The starting design was a 115-residue nanobody directed at a 4Fe-4S ferredoxin-type iron-sulphur binding domain from Syntrophomonadaceae. Every structure and binding outcome described here is a computed prediction, not a measurement. Residues are numbered sequentially along each chain, without an antibody numbering scheme.

Target sequence: MKVVAWTEYCLGCGLCEIYCAAQHDGYNGNVLKIFKKGRPMHRSRLLKAEQGTWLNTCMHCTHAPCINGCISGAIKRDPNGIVYVDYERCVGCYSCVMLCPHGHVRPWSERHQVLKCDLCRDTGLPSCVANCPNGALQLVD

Starting design: QVQLQESGGGLVQAGGSLRLSCAASGSSLSNYYWTWYRQAPGKQREWVATMNPTGYKRYASSVEGRFTLSRDNAKNTVYLQMNSLKPEDTAVYYCNLHINRQQYWGQGTQVTVSS

Predicted complex (target, then binder):
């Protein structure tokens, strides 16, 4: 299960990043609070290239290199198949950043940990999908 | 223009089962995300389960293995089969449909699980 981005529908507005950041780290969806500690810490990142704009988000791979390479055991899979980071165990070695063939895991320098999409596994619909104004994001199996 | 009607709630003893229904009226709704939420008195609404437009299903960890989603596209109806019910499952259950930034909510159906 993963989020798919359709570049032909993407407006480049960045709402997906804003609501992604607001859905995590205790903000409870409050978009006004995500800027108080510096830049928003969104898990998925909007990328721009000559061919278009799209949200770069984790694929939750069946044979996830990030799980196999995580030396502290911080990267886990839940019963729904969602790959997530246990931040109480993450030591910031960045092995998962280097091992992901898709660039879906990023350094989180401020906390010496990593940023990774968890598909908003504690909610019914990923916040990026719910808040895309032009239907550019779709949750697929 | 979409209207939702939940049904199937009631009083049941712990360990029992109920099946909730969410019937939609209006146009075909196969392109929507179908979600069940619940809200106990004095608590915030919490997510229970979601069915994607493709029919893929996700469950909250508190209900996984006990609750099952199914869909009847001919009837525009989604079902939540709730087995092995616990007193903590007591809540008003709400059906939600979502596409893009459009949401529709039902009125809710009460589920009460006695010990």
């Amino acid at each position: 299960m993963k989020v798919v981005a359709w570049t032909e529908y993407c407006l480049g507005c960045g709402l997906c990043e804003i609501y992604c950041a607001a859905q995590h780290d205790g903000y409870n969806g409050n978009v006004l609070k995500i800027f108080k500690k510096g830049r928003p810490m969104h898990r998925s990142r909007l990328l721009k290239a000559e061919q278009g704009t799209w949200l770069n988000t984790c694929m939750h791979c069946t044979h996830a290199p990030c799980i196999n390479g995580c030396i502290s055991g911080a990267i886990k899979r839940d019963p729904n198949g969602i790959v997530y980071v246990d931040y109480e165990r993450c030591v910031g070695c960045y092995s998962c950043v280097m091992l992901c063939p898709h660039g879906h895991v990023r350094p989180w320098s401020e906390r010496h940990q990593v940023l990774k999409c968890d598909l908003c596994r504690d909610t019914g619909l990923p916040s990026c999908v719910a808040n895309c104004p032009n239907g550019a994001l779709q949750l697929v199996d | 223009q979409v209207q939702l009607q939940e049904s199937g709630g009631g009083l049941v003893q712990a360990g029992g089962s109920l099946r909730l229904s969410c019937a939609a009226s209006g146009s075909s709704l196969s392109n929507y995300y179908w979600t069940w939420y619940r809200q106990a008195p004095g608590k915030q609404r919490e997510w229970v389960a979601t069915m994607n437009p493709t029919g893929y299903k996700r469950y909250a960890s508190s209900v996984e293995g006990r609750f099952t989603l199914s869909r009847d596209n001919a009837k525009n109806t989604v079902y939540l089969q709730m087995n092995s019910l616990k007193p903590e499952d007591t809540a008003v259950y709400y059906c939600n449909l979502h596409i893009n930034r459009q949401q529709y909510w039902g009125q809710g159906t009460q589920v009460t699980v006695s010990s």

The nanobody sat mainly against the target's C-terminal stretch. Y33 in CDR1 lay on target L125 and V129 and hydrogen-bonded to the L139 backbone, while framework W47 covered target D122 to G124. In CDR2, T50 and R58 bonded to the target's G124 backbone, Y56 rested on its M1 and D141, and the Y59 backbone bonded to its N80. In CDR3, H98 met target L125 and A130, and R101 met N131 and P133.

## Variant 1: CDR3

With N100R, R101N and Q102R in place, predicted binding fell. N100 had only grazed the target and Q102 had made no lasting contact, so the clearest sacrifice was R101's packing against target N131 and P133. The variant had no reliable pose from which to read new contacts.

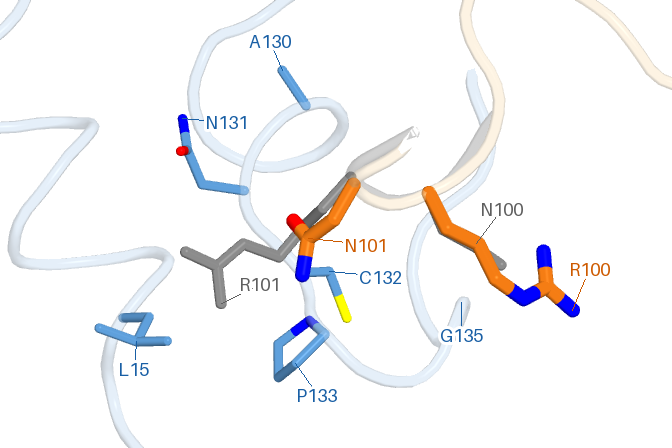
N100R and R101N overlaid on the earlier pose near target N131 and P133, with old side chains gray, new ones orange and target residues blue. Dashes in these pictures mark polar contacts in a single prediction; the text counts only contacts that most of the models share.

## Variant 2: CDR2 and CDR3

R58F, N100R and R101N made the modelled binder less sticky toward the target. Phenylalanine could not donate R58's hydrogen bond to target G124, and R101 was again shortened. The pose was uncertain, and the loss could not be assigned to one substitution.

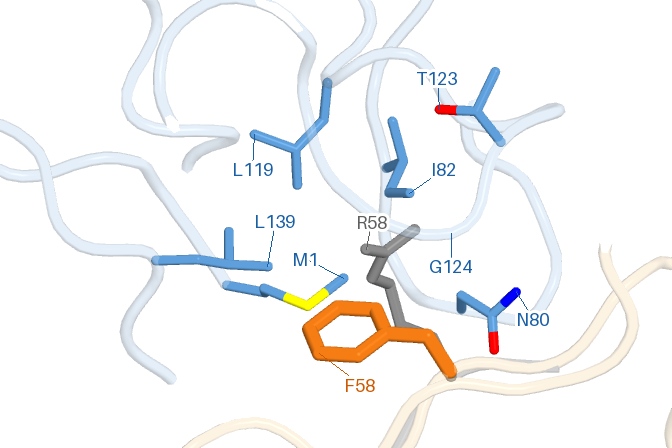
R58F overlaid on the earlier pose near target M1 and G124.

## Variant 3: all three loops

The expected effect of Y33L, R58A and N100D on affinity was detrimental. No dependable pose emerged. Leucine kept position 33 hydrophobic but lacked a hydroxyl to offer the target's L139 backbone, and alanine removed most of the side chain that had reached target M1 and G124.

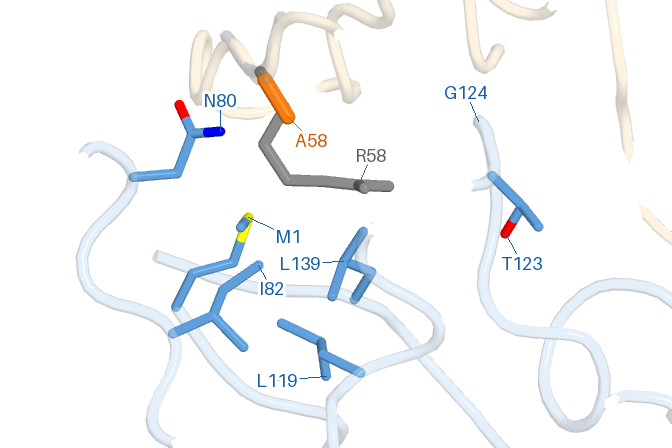
R58A overlaid on the earlier pose near target M1 and G124.

## Variant 4: CDR1 and CDR2

Once Y33N, N52S and Y56F were introduced, computed binding dropped and the placement became uncertain. N52 had merely brushed target L139 and V140, and phenylalanine preserved the ring at 56. The likeliest cost was exchanging Y33 for a small polar residue, poorly suited to covering target L125 and V129.

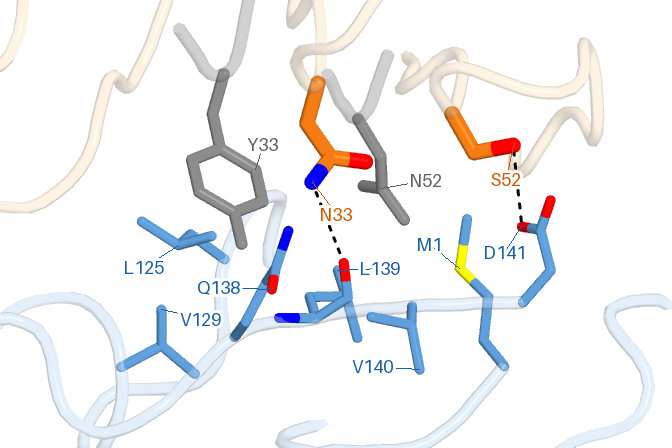
Y33N and N52S near target L125, V129 and L139.

## Variant 5: CDR1 and CDR2

W34M, G55T and Y56L rendered the binder far stickier in the prediction. L56 kept the tyrosine's contacts with target M1 and D141, added the hydrophobic L139 and V140, and bonded to D141 through its backbone. T55 also hydrogen-bonded to D141, where glycine had made no stable contact. The unchanged R58 gained bonds to the target backbone at L119 and C120.

Position 34 made no lasting contact before or after. A closer fit of CDR2 against the target's last strand plausibly explained the gain, although no substitution was tested alone. All three were carried forward as the working design.

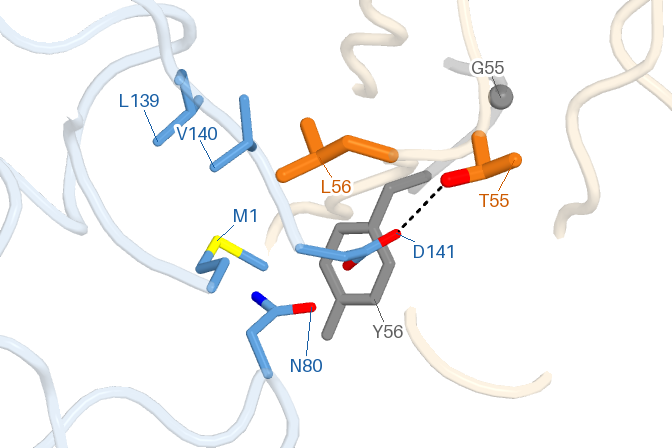
Y56L and G55T beside target M1, L139, V140 and D141.

## Variant 6: CDR2 and CDR3

On this new background, R58F, N100R and R101N were strongly detrimental to predicted affinity. F58 packed against target M1, G124 and L139 but gave up arginine's backbone bonds. R100 lost N100's bond to the target's G135 backbone. In the working design, R101 had bonded to target Y19 and lain against N131 and P133, whereas N101 hardly reached the surface. The T55 bond to target D141 and L56's contact with L139 also disappeared.

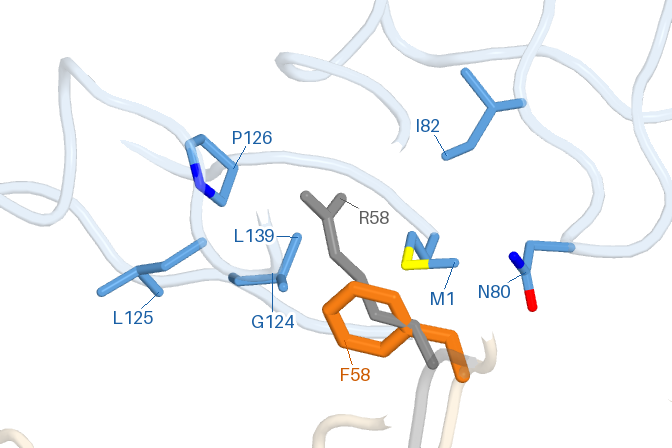
R58F among target M1, G124 and L139.

## Variant 7: all three loops

With Y33D, R58Y and R101P in place, predicted binding fell steeply, leaving no trustworthy pose. Aspartate brought a charge to the position facing target L125, V129 and L139, and proline could not reproduce R101's bond to target Y19. R58 was lost too, so several causes were possible.

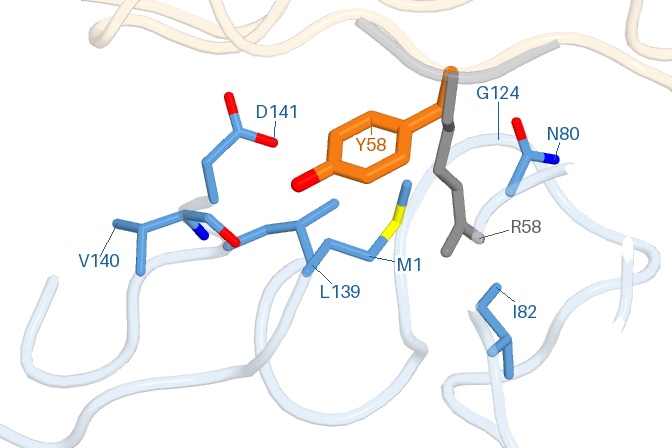
R58Y overlaid on the earlier pose near target M1, G124 and L139.

## Variant 8: all three loops

Y33D, L56I and N100G left the modelled binder much less sticky, with its position unresolved. Isoleucine was a modest change beside target L139 and V140, and glycine removed the side chain that had bonded to target G135. Aspartate in place of Y33's ring again seemed the harshest mismatch.

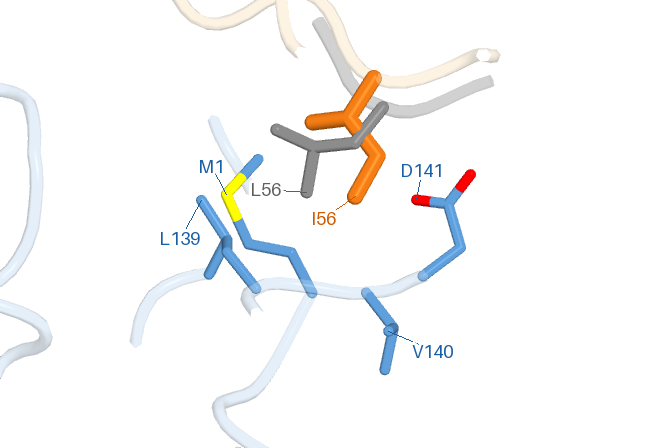
L56I near target M1, L139, V140 and D141.

## Variant 9: CDR2 and CDR3

For R58H, Y59L and R101L, the expected effect on affinity was severely detrimental. H58 touched target M1 and G124, but of arginine's backbone bonds it kept only the one to G124. L59 retained the bond to target N80, which used the binder's main chain. L101 still lay against target N131 and P133 but could not bond to Y19. The lost polar contacts may have outweighed a new bond from framework Y37 to the target's T123 backbone.

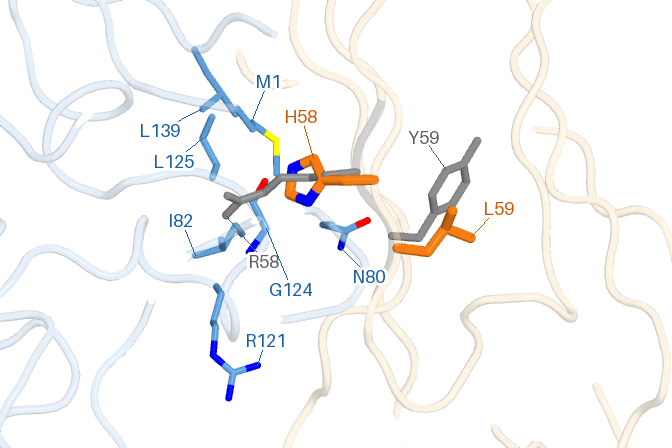
R58H and Y59L near target M1, N80 and G124.

## Variant 10: CDR2

When T50I, K57Y and R58T were combined, computed binding dropped sharply and no convincing pose remained. K57 had only skimmed target M1, but T50 and R58 had both bonded to the target's G124 backbone. Isoleucine lacked the hydroxyl at 50, and threonine was probably too short to stand in at 58.

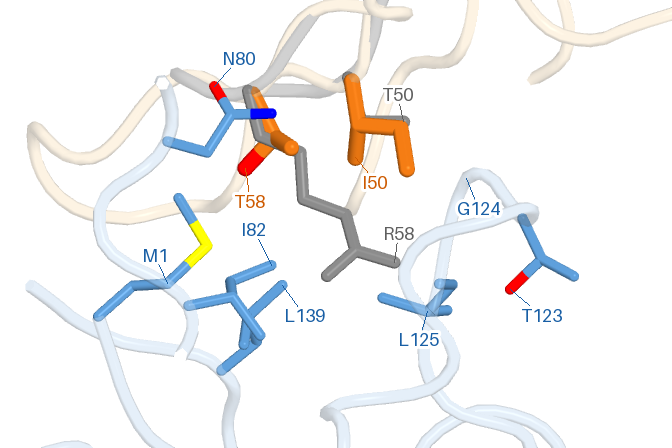
R58T and T50I overlaid on the earlier pose near target T123 and G124.

## Variant 11: CDR1 and CDR2

Y33A, L56R and Y59S made the binder far less sticky in the model, which could not place it with confidence. Alanine stripped away the ring at 33. Arginine at 56 might have paired with target D141, but it replaced a leucine well matched to the greasy M1, L139 and V140.

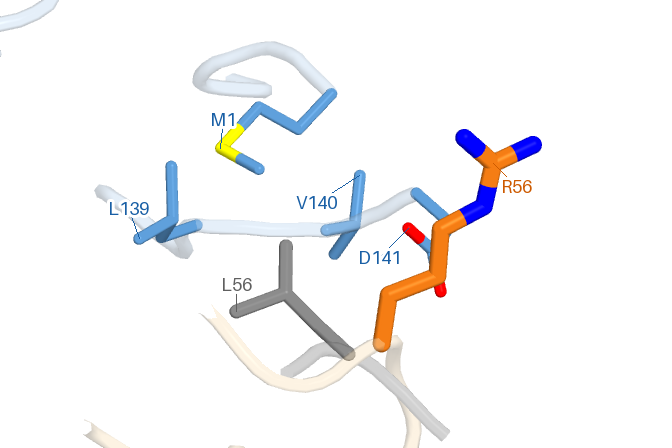
L56R overlaid on the earlier pose near target L139, V140 and D141.

## Variant 12: all three loops

The predicted effect of Y33V, L56I and N100L on affinity was heavily detrimental, and the pose was again unreliable. Neither valine nor leucine could supply the side-chain hydrogen bonds that Y33 and N100 had offered target L139 and G135. The result suggested that a small hydrophobic residue was not enough at 33.

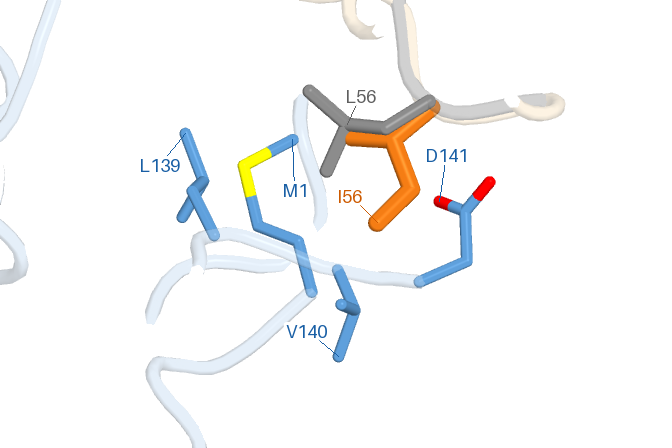
L56I overlaid on the earlier pose near target M1, L139 and V140.

## Variant 13: CDR1 and CDR2

With Y33E, T50L and Y59V in place, modelled binding fell a long way, without a settled pose. Glutamate put a charge opposite the target's hydrophobic L125 and V129, while leucine traded T50's hydroxyl for bulk beside target G124. Y59 had bonded through its backbone, making its replacement a less obvious cause.

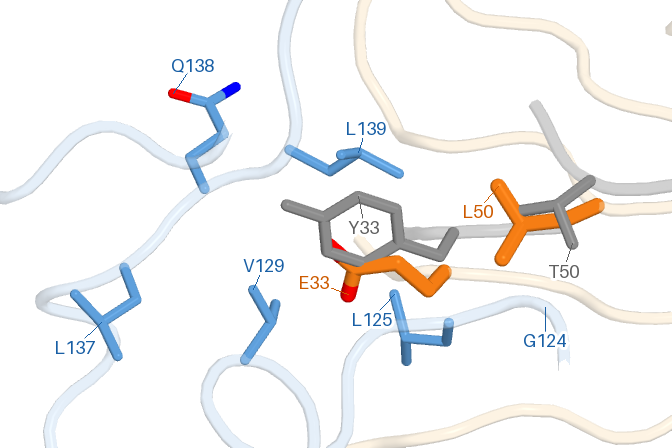
Y33E and T50L near target G124, L125, V129 and L139.

## Variant 14: CDR2 and CDR3

K57M, R58I and H98M rendered the binder much less sticky by prediction, and its placement was doubtful. H98 had packed against target L125 and A130 and bonded to the A130 backbone. Methionine and isoleucine could offer packing, but little to replace the hydrogen bonds of H98 and R58.

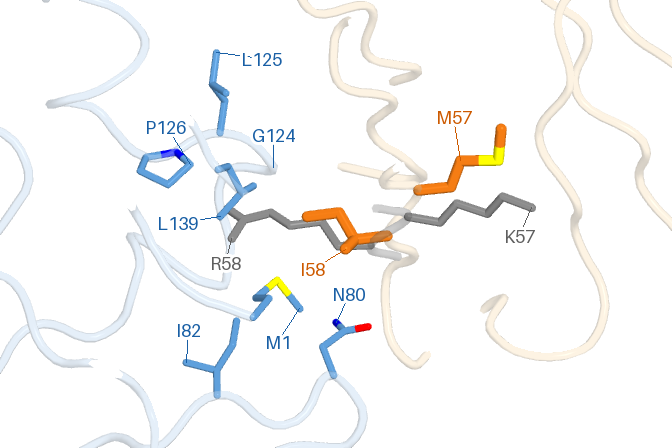
R58I and K57M near target M1, N80 and G124.

## Variant 15: CDR2 and CDR3

The expected effect of T54E, R58F and N100R on affinity was beneficial. F58 exchanged arginine's backbone bonds for packing against target M1, N80, G124 and L139. R100 gave up the bond to target G135 and touched that loop only lightly, while position 54 made no stable contact before or after. T55 lost its bond to target D141, but Y37 bonded to the target's T123 backbone and R101 gained a main-chain bond with target A130.

Variant 6 had also carried R58F and N100R, but with R101N and without T54E. The contrast suggested that the pair worked when R101 was retained, though a contribution from E54 could not be excluded. All three substitutions joined the working design.

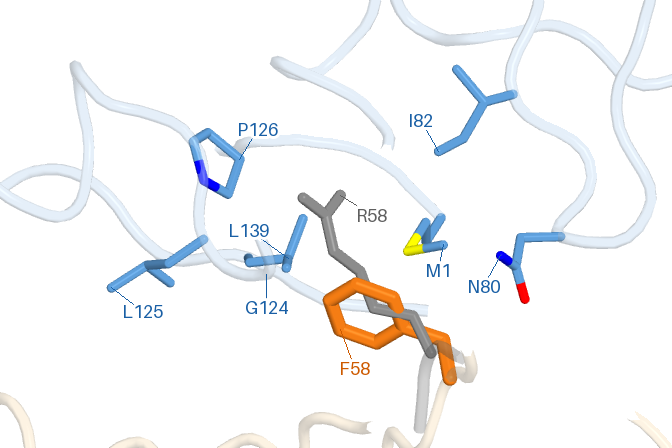
R58F among target M1, N80, G124 and L139.

## Variant 16: CDR1 and CDR3

With S30T, R101N and Q102R in place, predicted binding declined. Positions 30 and 102 had no lasting target contact in either form. N101 still packed against target N131 and P133 but lost the bonds to Y19 and the A130 backbone, the most plausible explanation.

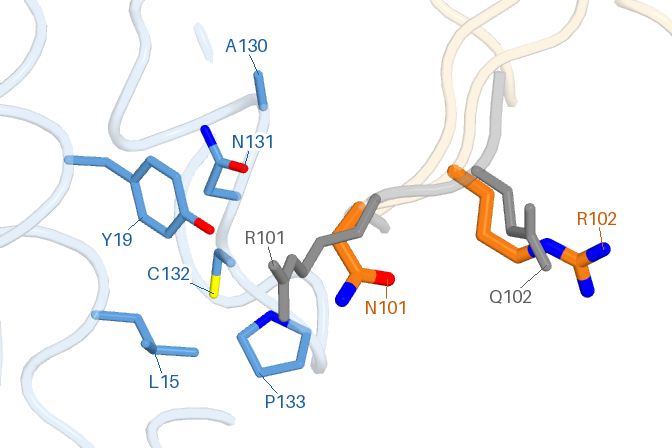
R101N and Q102R near target Y19, A130, N131 and P133.

## The resulting design

Variant 15 was the best overall, with a confidently modelled interface and far stronger predicted binding than the start. It carried W34M, T54E, G55T, Y56L, R58F and N100R.

Final design: QVQLQESGGGLVQAGGSLRLSCAASGSSLSNYYMTWYRQAPGKQREWVATMNPETLKFYASSVEGRFTLSRDNAKNTVYLQMNSLKPEDTAVYYCNLHIRRQQYWGQGTQVTVSS

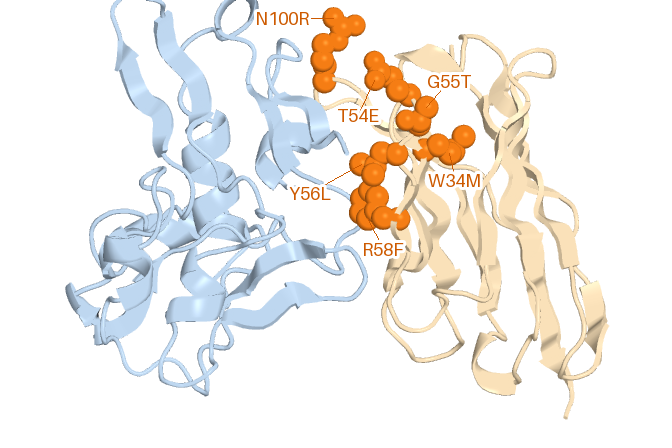
The whole final complex, with the target pale blue, the binder pale orange and side chains that differ from the start as orange spheres.

The predictions favored a binder that covered the target's hydrophobic patches while hydrogen-bonding to its exposed backbone. Tyrosine at binder position 33 did both, at target L125, V129 and L139. Arginine at 101 combined packing on target N131 and P133 with the reach to bond to Y19. Every variant that replaced either fared worse, although always alongside other substitutions.

In CDR2, the models favored leucine at 56 against target M1, L139 and V140, and a small hydroxyl-bearing residue at 50 beside target G124. Position 58 accommodated either arginine for backbone bonds or, with R101 retained, phenylalanine for packing. Binder W47 and Y37 against the target's D122 to G124 loop, N52 at its L139, the Y59 backbone at its N80 and H98 at its A130 completed the interface. The changes to avoid, on these predictions, were small, aliphatic or acidic residues at 33, bulky hydrophobic ones at 50, and any loss of the long polar side chain at 101.